Reading a minibinder interface on a DUF424 protein

The starting design is a helical minibinder of 72 residues. It lays its first two helices across the strands and neighboring loops of its target, a DUF424 domain-containing protein from the TACK group. The structures here are models, and every effect on binding is a prediction drawn from them, with nothing measured.

Target: MSDDGFIARTIRYEGNLMVNICDEELLGKTVKDGALEMHISADYFGGENVNSEEALELIRRSQIVNLAGTRIVERTLEAKLASPLAVKKINSTFFLMIYKFNG

Starting design: DSVMRMALFHLAQQVKSPAATQEQLVMMFEDIGEGVRDPAHKKRLRDLLFEAYDRGKLTKETMESIYERYFA

A model of the two together, with the target as the first chain:
């Protein structure tokens, strides 16, 4: 499994773009921590295989971004595209949502 | 406002989705709740919160916690 492999799904709505990206190894898995649970479902994240550069470009151009996985979240923070304060952790897995309500 | 409409449309789809868990929905309600300003969008968000509870996607305690934070 490549350290540079992700799955990205894009959705267009009223001229805006949303992207859902997960680390490719997480697709279809469930992350649990006690009562907390997240499904990294194919309905939500299933899409194209993309590399890190492609994933970051999608994040830059999208108005809503949903990220699942430690690798994609760390890449996004390294590129300064989101605040570390917005990251949620369930067990050992990071999740991040970005809503660009003001552009 | 068009980004907020997209967020609310997406939230509505996830409220109906069998795969969406309480934790996913809580994250969405919190992020959208922090950003919503328009009263009509806020009313839509509140209606979605009650729908999520009615569908069994949220516990009563969780629904009430979100309600108190953003709508009380």
């Amino acid at each position: 499994m490549s350290d540079d492999g992700f799955i990205a799904r894009t959705i267009r709505y009223e001229g805006n773009l949303m992207v859902n990206i997960c680390d490719e190894e997480l697709l279809g898995k469930t992350v649990k921590d006690g009562a907390l649970e997240m499904h990294i479902s194919a309905d939500y994240f299933g899409g194209e295989n993309v590399n890190s550069e492609e994933a970051l470009e999608l994040i830059r151009r999208s108005q809503i971004v949903n990220l699942a996985g430690t690798r994609i979240v760390e890449r996004t923070l390294e590129a300064k595209l989101a605040s570390p304060l917005a990251v949620k952790k369930i067990n050992s897995t990071f999740f991040l949502m970005i809503y660009k309500f003001n552009g | 406002d068009s980004v907020m409409r997209m967020a609310l449309f997406h939230l509505a789809q996830q409220v109906k989705s069998p795969a969406a868990t309480q934790e996913q929905l809580v994250m969405m309600f919190e992020d959208i709740g922090e950003g919503v300003r328009d009263p009509a969008h806020k009313k839509r968000l509140r209606d979605l919160l009650f729908e999520a509870y009615d569908r069994g996607k949220l516990t009563k305690e969780t629904m009430e916690s979100i309600y108190e934070r953003y709508f009380a």

On the binder's first helix, M6 lies against target Y13, N16, L17 and I64, R5 forms a salt bridge with target E14, and H10 hydrogen-bonds to target Y44. The second helix covers target M38, K88, M97 and Y99. Each mutant is built on, and compared with, the leading design at that point, called the template. Mutations always name binder residues.

What does M6F/F9L do? M6 occupies the patch just described, and F9 rests against target Y13.

Prediction: The pair is expected to enhance affinity and becomes the template. F6 keeps the methionine's partners and adds target I11 and M18, while L9 still meets Y13. A broad ring plausibly fills this largely nonpolar patch better, though neither mutation is tested alone.

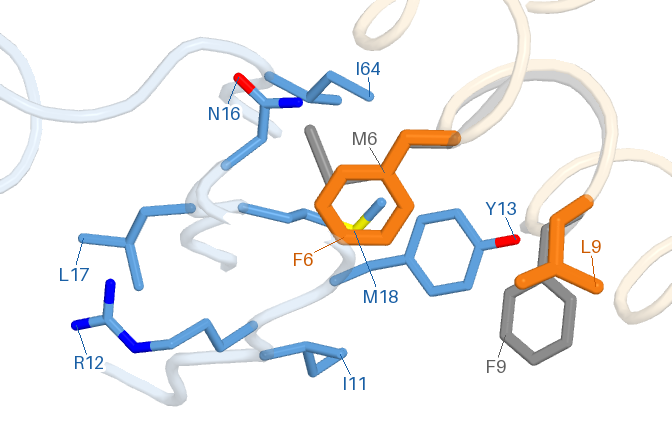
M6F/F9L near target I11, Y13, M18 and I64, with old side chains gray, new ones orange and target residues blue. Each close-up shows one of several predicted models, with close polar atoms joined by dashes; the discussion ignores those that don't recur across predictions.

How about A19S, in a loop where the alanine only grazes target H39 and S41?

Prediction: The mutation is predicted to be tolerated, with no gain, so the template stays. Serine is just as peripheral, and its hydroxyl finds no evident partner.

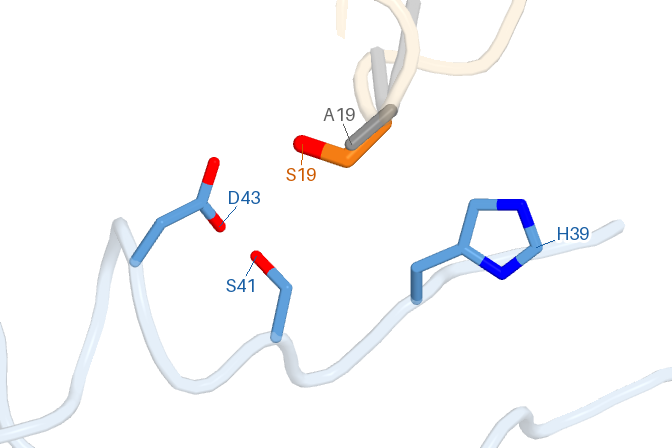
A19S beside target H39, S41 and D43.

What follows from R5Y/I32G? R5 pairs with target E14, and I32 leans on target Y99.

Prediction: This mutant is expected to hurt badly. It yields no reliable bound model, so its contacts cannot be read. Losing a charge pair, removing a nonpolar side chain and loosening a helix with glycine could each contribute.

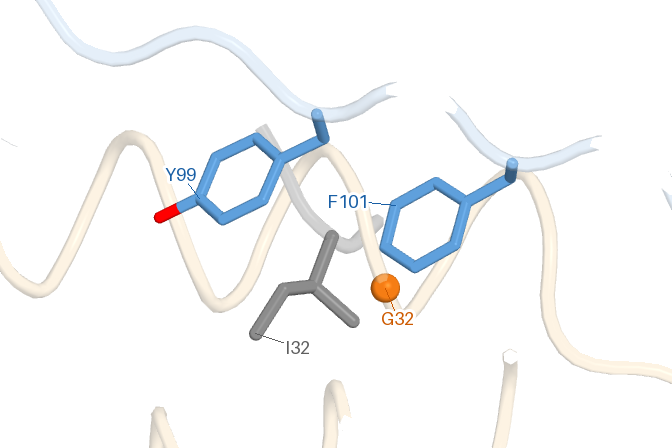
I32G with target Y99 and F101.

Does E23D matter? In the template, E23 touches target L36 and I90 and hydrogen-bonds to the backbone of target E37.

Prediction: Predicted affinity holds steady, and E23 stays. The shorter aspartate trades I90 for target K88 but keeps L36 and the backbone bond, which may be why either acid serves.

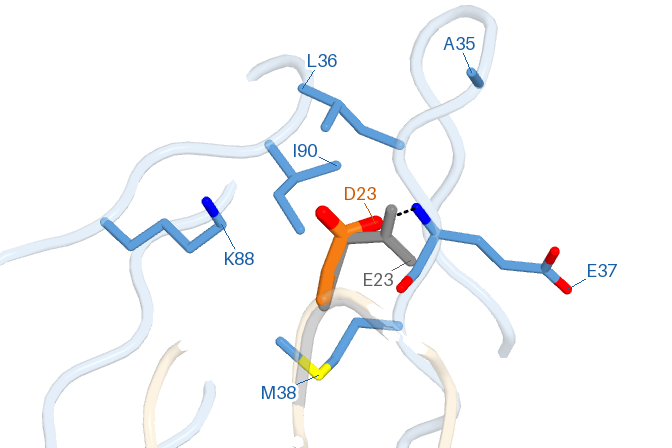
E23D among target L36, E37, K88 and I90.

Q14 lies against target Y44. What happens with Q14Y?

Prediction: Predicted affinity decreases sharply. The tyrosine still meets Y44, and binder F6 picks up target R12, but binder T21 loses its contact and backbone hydrogen bond with target E37. The bulky ring may shift the neighboring binder loop out of place.

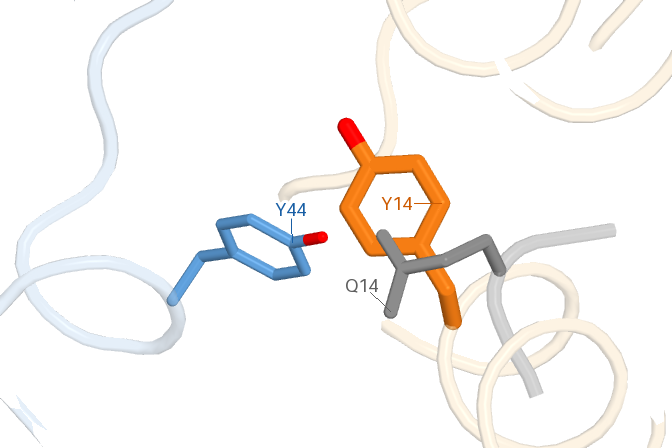
Q14Y next to target Y44.

What about H41D, on the third helix, where the histidine makes no lasting contact with the target?

Prediction: The mutation is predicted to be advantageous and joins the template. D41 is also clear of the target, but binder D1 now touches target N102 and hydrogen-bonds to its side chain and backbone. The effect appears indirect, and the contacts do not reveal how it arises.

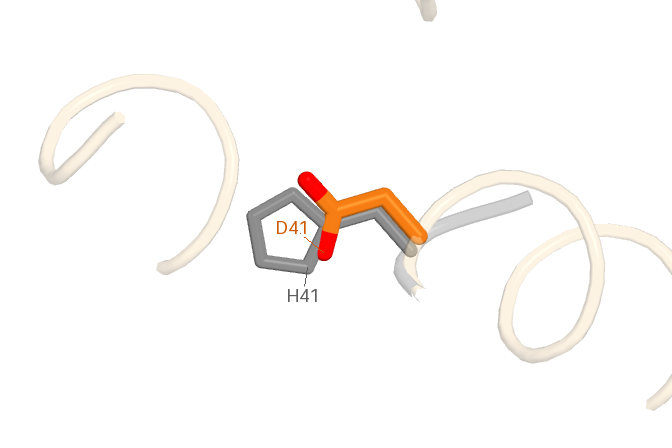
H41D, with no target residue near enough to draw.

Where does S2V/G35K lead? S2 hydrogen-bonds to target N16, and G35 just brushes target F101.

Prediction: The pair is expected to reduce affinity greatly. V2 meets target Y13 in place of the N16 bond, and K35 lies against F101. Meanwhile binder D1 loses its side-chain bond to target N102, and binder A7 loses F101. The start of the first helix seems to be disturbed, though either mutation could be responsible.

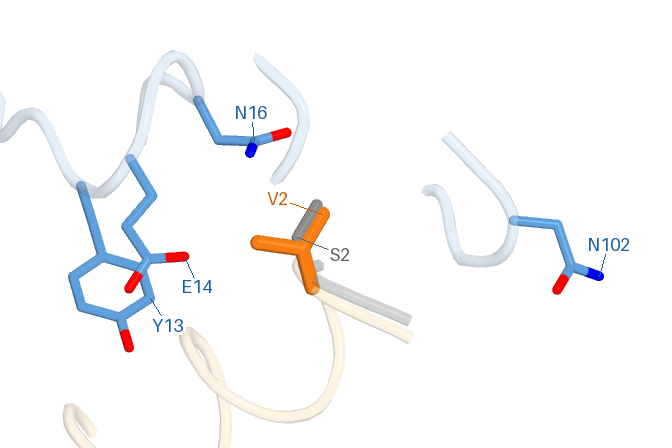
S2V near target Y13, E14, N16 and N102.

How does F6N/D31F fare? F6 spans the patch from target I11 to I64, and D31 touches target Y99.

Prediction: It is predicted to be severely damaging, and the binder cannot be placed with confidence. A small polar asparagine would be a poor cover for the nonpolar patch, and a ring at position 31 may add crowding. The two effects cannot be separated.

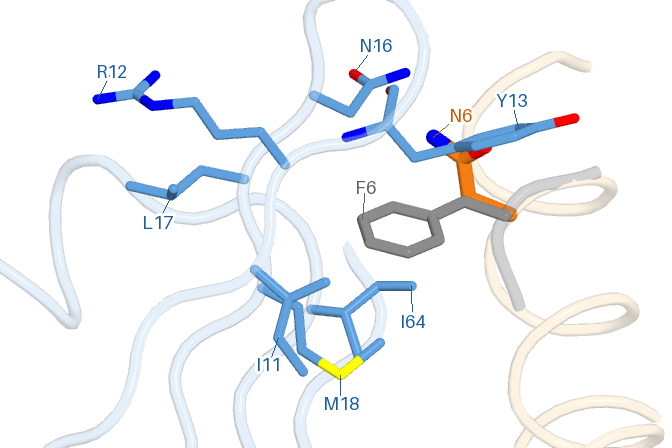
F6N overlaid on target I11, Y13, L17, M18 and I64.

What should we make of M27R/R37F? M27 nestles among target K88, F95 and M97, while R37 skims target G103.

Prediction: A large decrease in affinity is predicted. R27 keeps K88 and M97 but loses F95, and F37 stays off the target. A positive charge on a greasy patch beside a lysine is a likely cost, although R37F may share the blame.

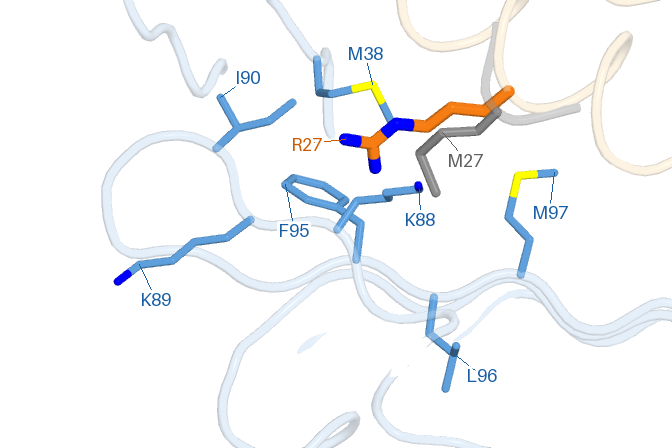
M27R among target K88, F95 and M97.

V3 sits against target Q63 and F101. What does V3W bring?

Prediction: This single mutation is expected to hurt greatly, and no dependable bound arrangement emerges. The simplest inference is that tryptophan is too large for the space the valine occupies.

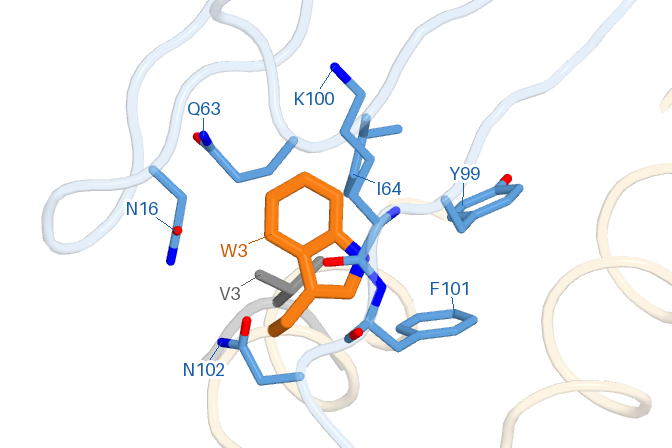
V3W overlaid near target Q63, I64 and F101.

What comes of H10D/D31G? H10 touches target M18 and hydrogen-bonds to target Y44, while D31 lies against target Y99.

Prediction: The pair is expected to help and is carried forward. D10 keeps both partners, including the bond to Y44. G31 only grazes target Y99 and F101, and binder F6 gains target R12. A carboxylate suits a tyrosine hydroxyl, and taking an acid away from the aromatic patch may spare the cost of burying a charge. Neither mutation can claim the credit alone.

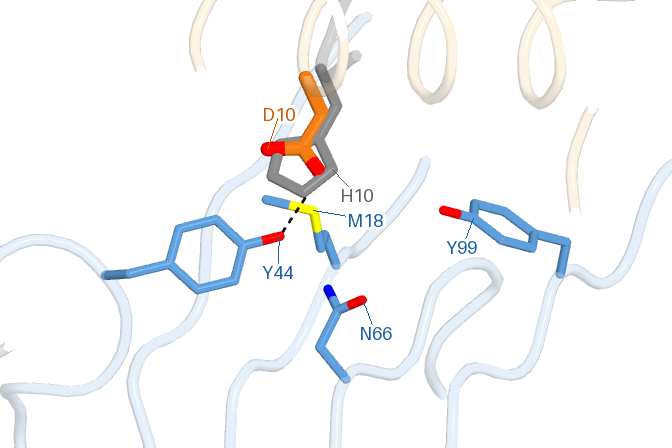
H10D with target M18, Y44, N66 and Y99.

How does F6Y/M27F compare? F6 now contacts target I11, R12, Y13, N16, L17, M18 and I64, and M27 contacts target K88, F95, L96 and M97.

Prediction: Predicted affinity decreases. F27 retains the methionine's partners, but Y6 loses R12, N16 and L17. The added hydroxyl may keep the ring from seating fully, though a poorer fit at position 27 is also possible.

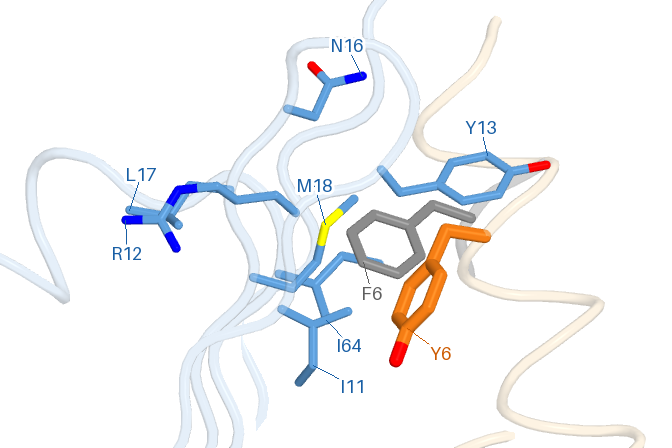
F6Y against target I11, R12, Y13, N16, L17, M18 and I64.

And L9K/G35E? L9 rests on target Y13, and G35 is at the fringe of target F101.

Prediction: Both mutations together are predicted to be tolerated, leaving the template as it is. K9 still meets Y13, and E35 reaches F101. Long charged side chains can presumably lay their carbon stems on these rings and keep their tips in water. Bulk alone at position 35 is thus an unlikely explanation for S2V/G35K.

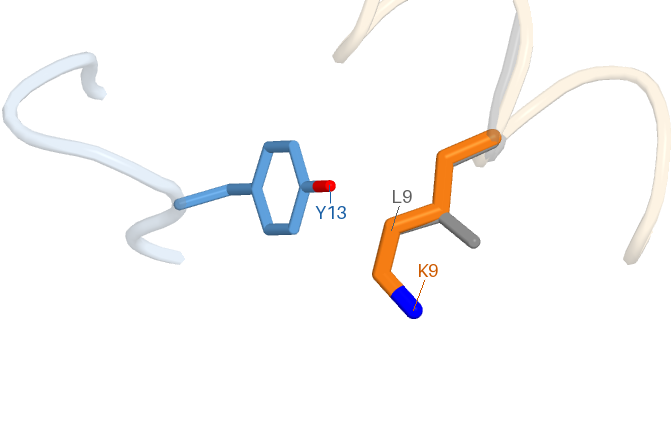
L9K beside target Y13.

What is the effect of F6L/Q24I? F6 covers its broad patch, and Q24 touches target M38.

Prediction: The mutant is expected to reduce affinity. I24 adds target Y44 and M97, but L6 keeps only target Y13 and I64, and binder E23 loses its bond to the target E37 backbone. Leucine probably underfills the site, although Q24I may also contribute.

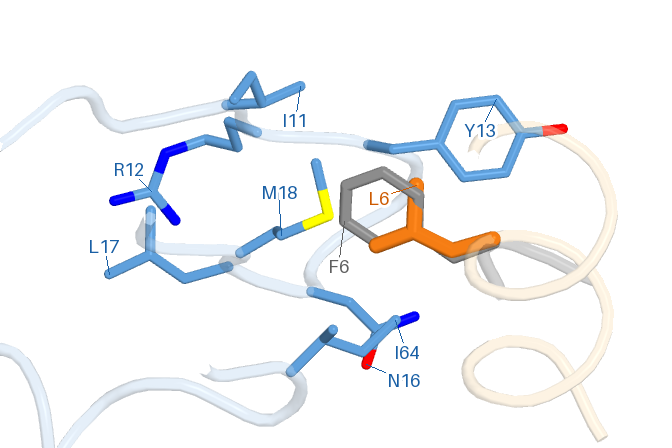
F6L against target I11, Y13, M18 and I64.

S2 hydrogen-bonds to target N16. What does S2D do?

Prediction: Little change in affinity is expected, and the serine stays. D2 gives up the bond and sits near the like charge of target E14. Neither seems costly here, so the missing N16 bond probably does not account for S2V/G35K by itself.

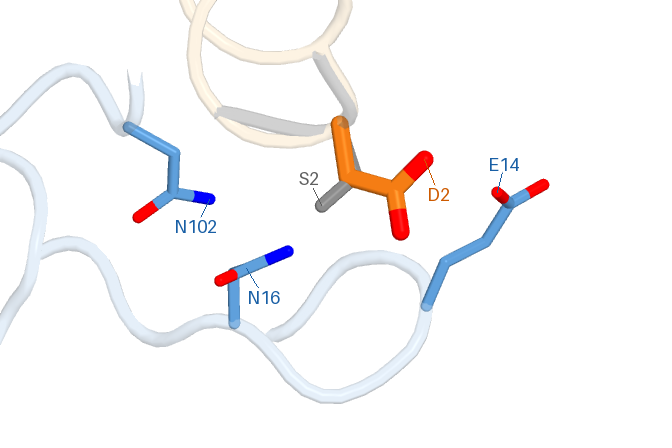
S2D near target E14, N16 and N102.

What about D1N/V3S? D1 hydrogen-bonds to target N102, and V3 contacts target Q63, I64 and F101.

Prediction: The pair is predicted to be neutral and is not adopted. N1 only brushes the target's tail, and S3 keeps just Q63. The lost contacts appear dispensable, which also casts doubt on the N102 bonds as the reason for the H41D gain.

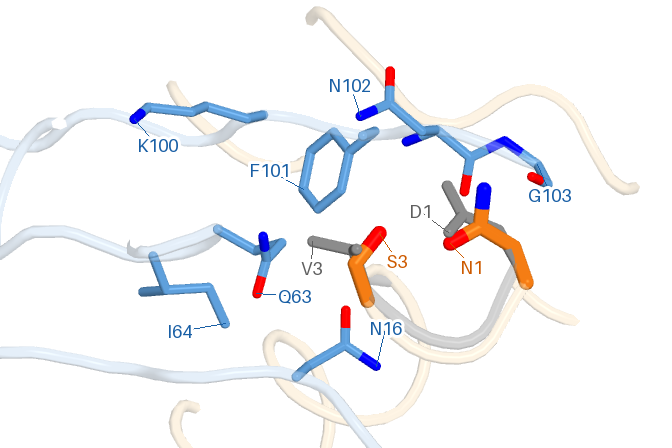
D1N/V3S near target Q63, I64, F101 and N102.

How does D1L/Q14L turn out? D1 has its bonds to target N102, and Q14 lies against target Y44.

Prediction: It is expected to hurt. L1 leaves N102 and faintly touches target E14 and N16. L14 keeps Y44, while binder F6 loses target R12. Since D1N/V3S gives up the N102 bonds without penalty, suspicion falls on replacing polar residues with leucine, at either position or both.

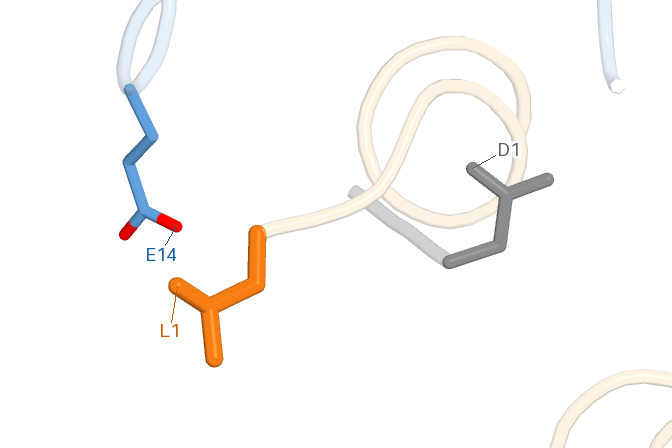
D1L overlaid near target E14.

The best design overall carries M6F/F9L/H10D/D31G/H41D. Its predicted affinity is far above that of the starting design, and its interface is modeled with confidence.

Final design: DSVMRFALLDLAQQVKSPAATQEQLVMMFEGIGEGVRDPADKKRLRDLLFEAYDRGKLTKETMESIYERYFA

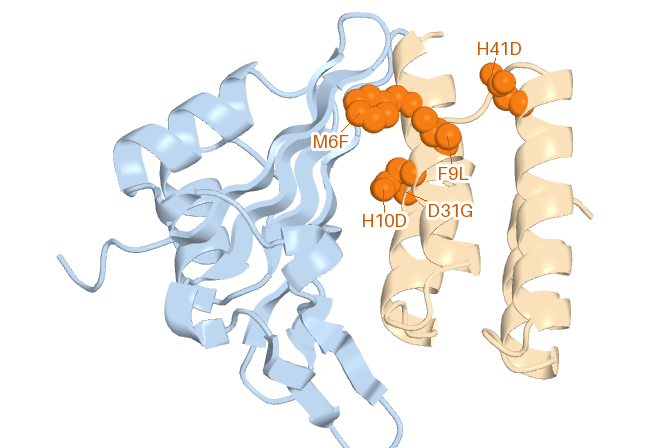
The final complex, with the target pale blue, the binder pale orange and side chains that differ from the start as orange spheres.

What, then, does this target want? The predictions favor phenylalanine at binder position 6, spread over target I11, Y13, L17, M18 and I64. Mutants carrying asparagine, leucine or tyrosine there all fare worse, though each has a second mutation. They also favor methionine at 27 against target F95 and M97, and a hydrogen-bond partner for target Y44 at 10, with aspartate there accompanied by glycine at 31. Aspartate at 41 is favored from outside the interface.

The best model also retains R5 against target E14, I32 against target Y99 and F101, Q14 against target Y44, and the bonds from T21 and an acid at 23 to the target E37 backbone. Positions 9 and 19 and the first two residues accept the polar substitutions tried. The predictions argue against large rings at 3 and 14 and, less directly, against a positive charge at 27 or nonpolar residues at the binder's very start.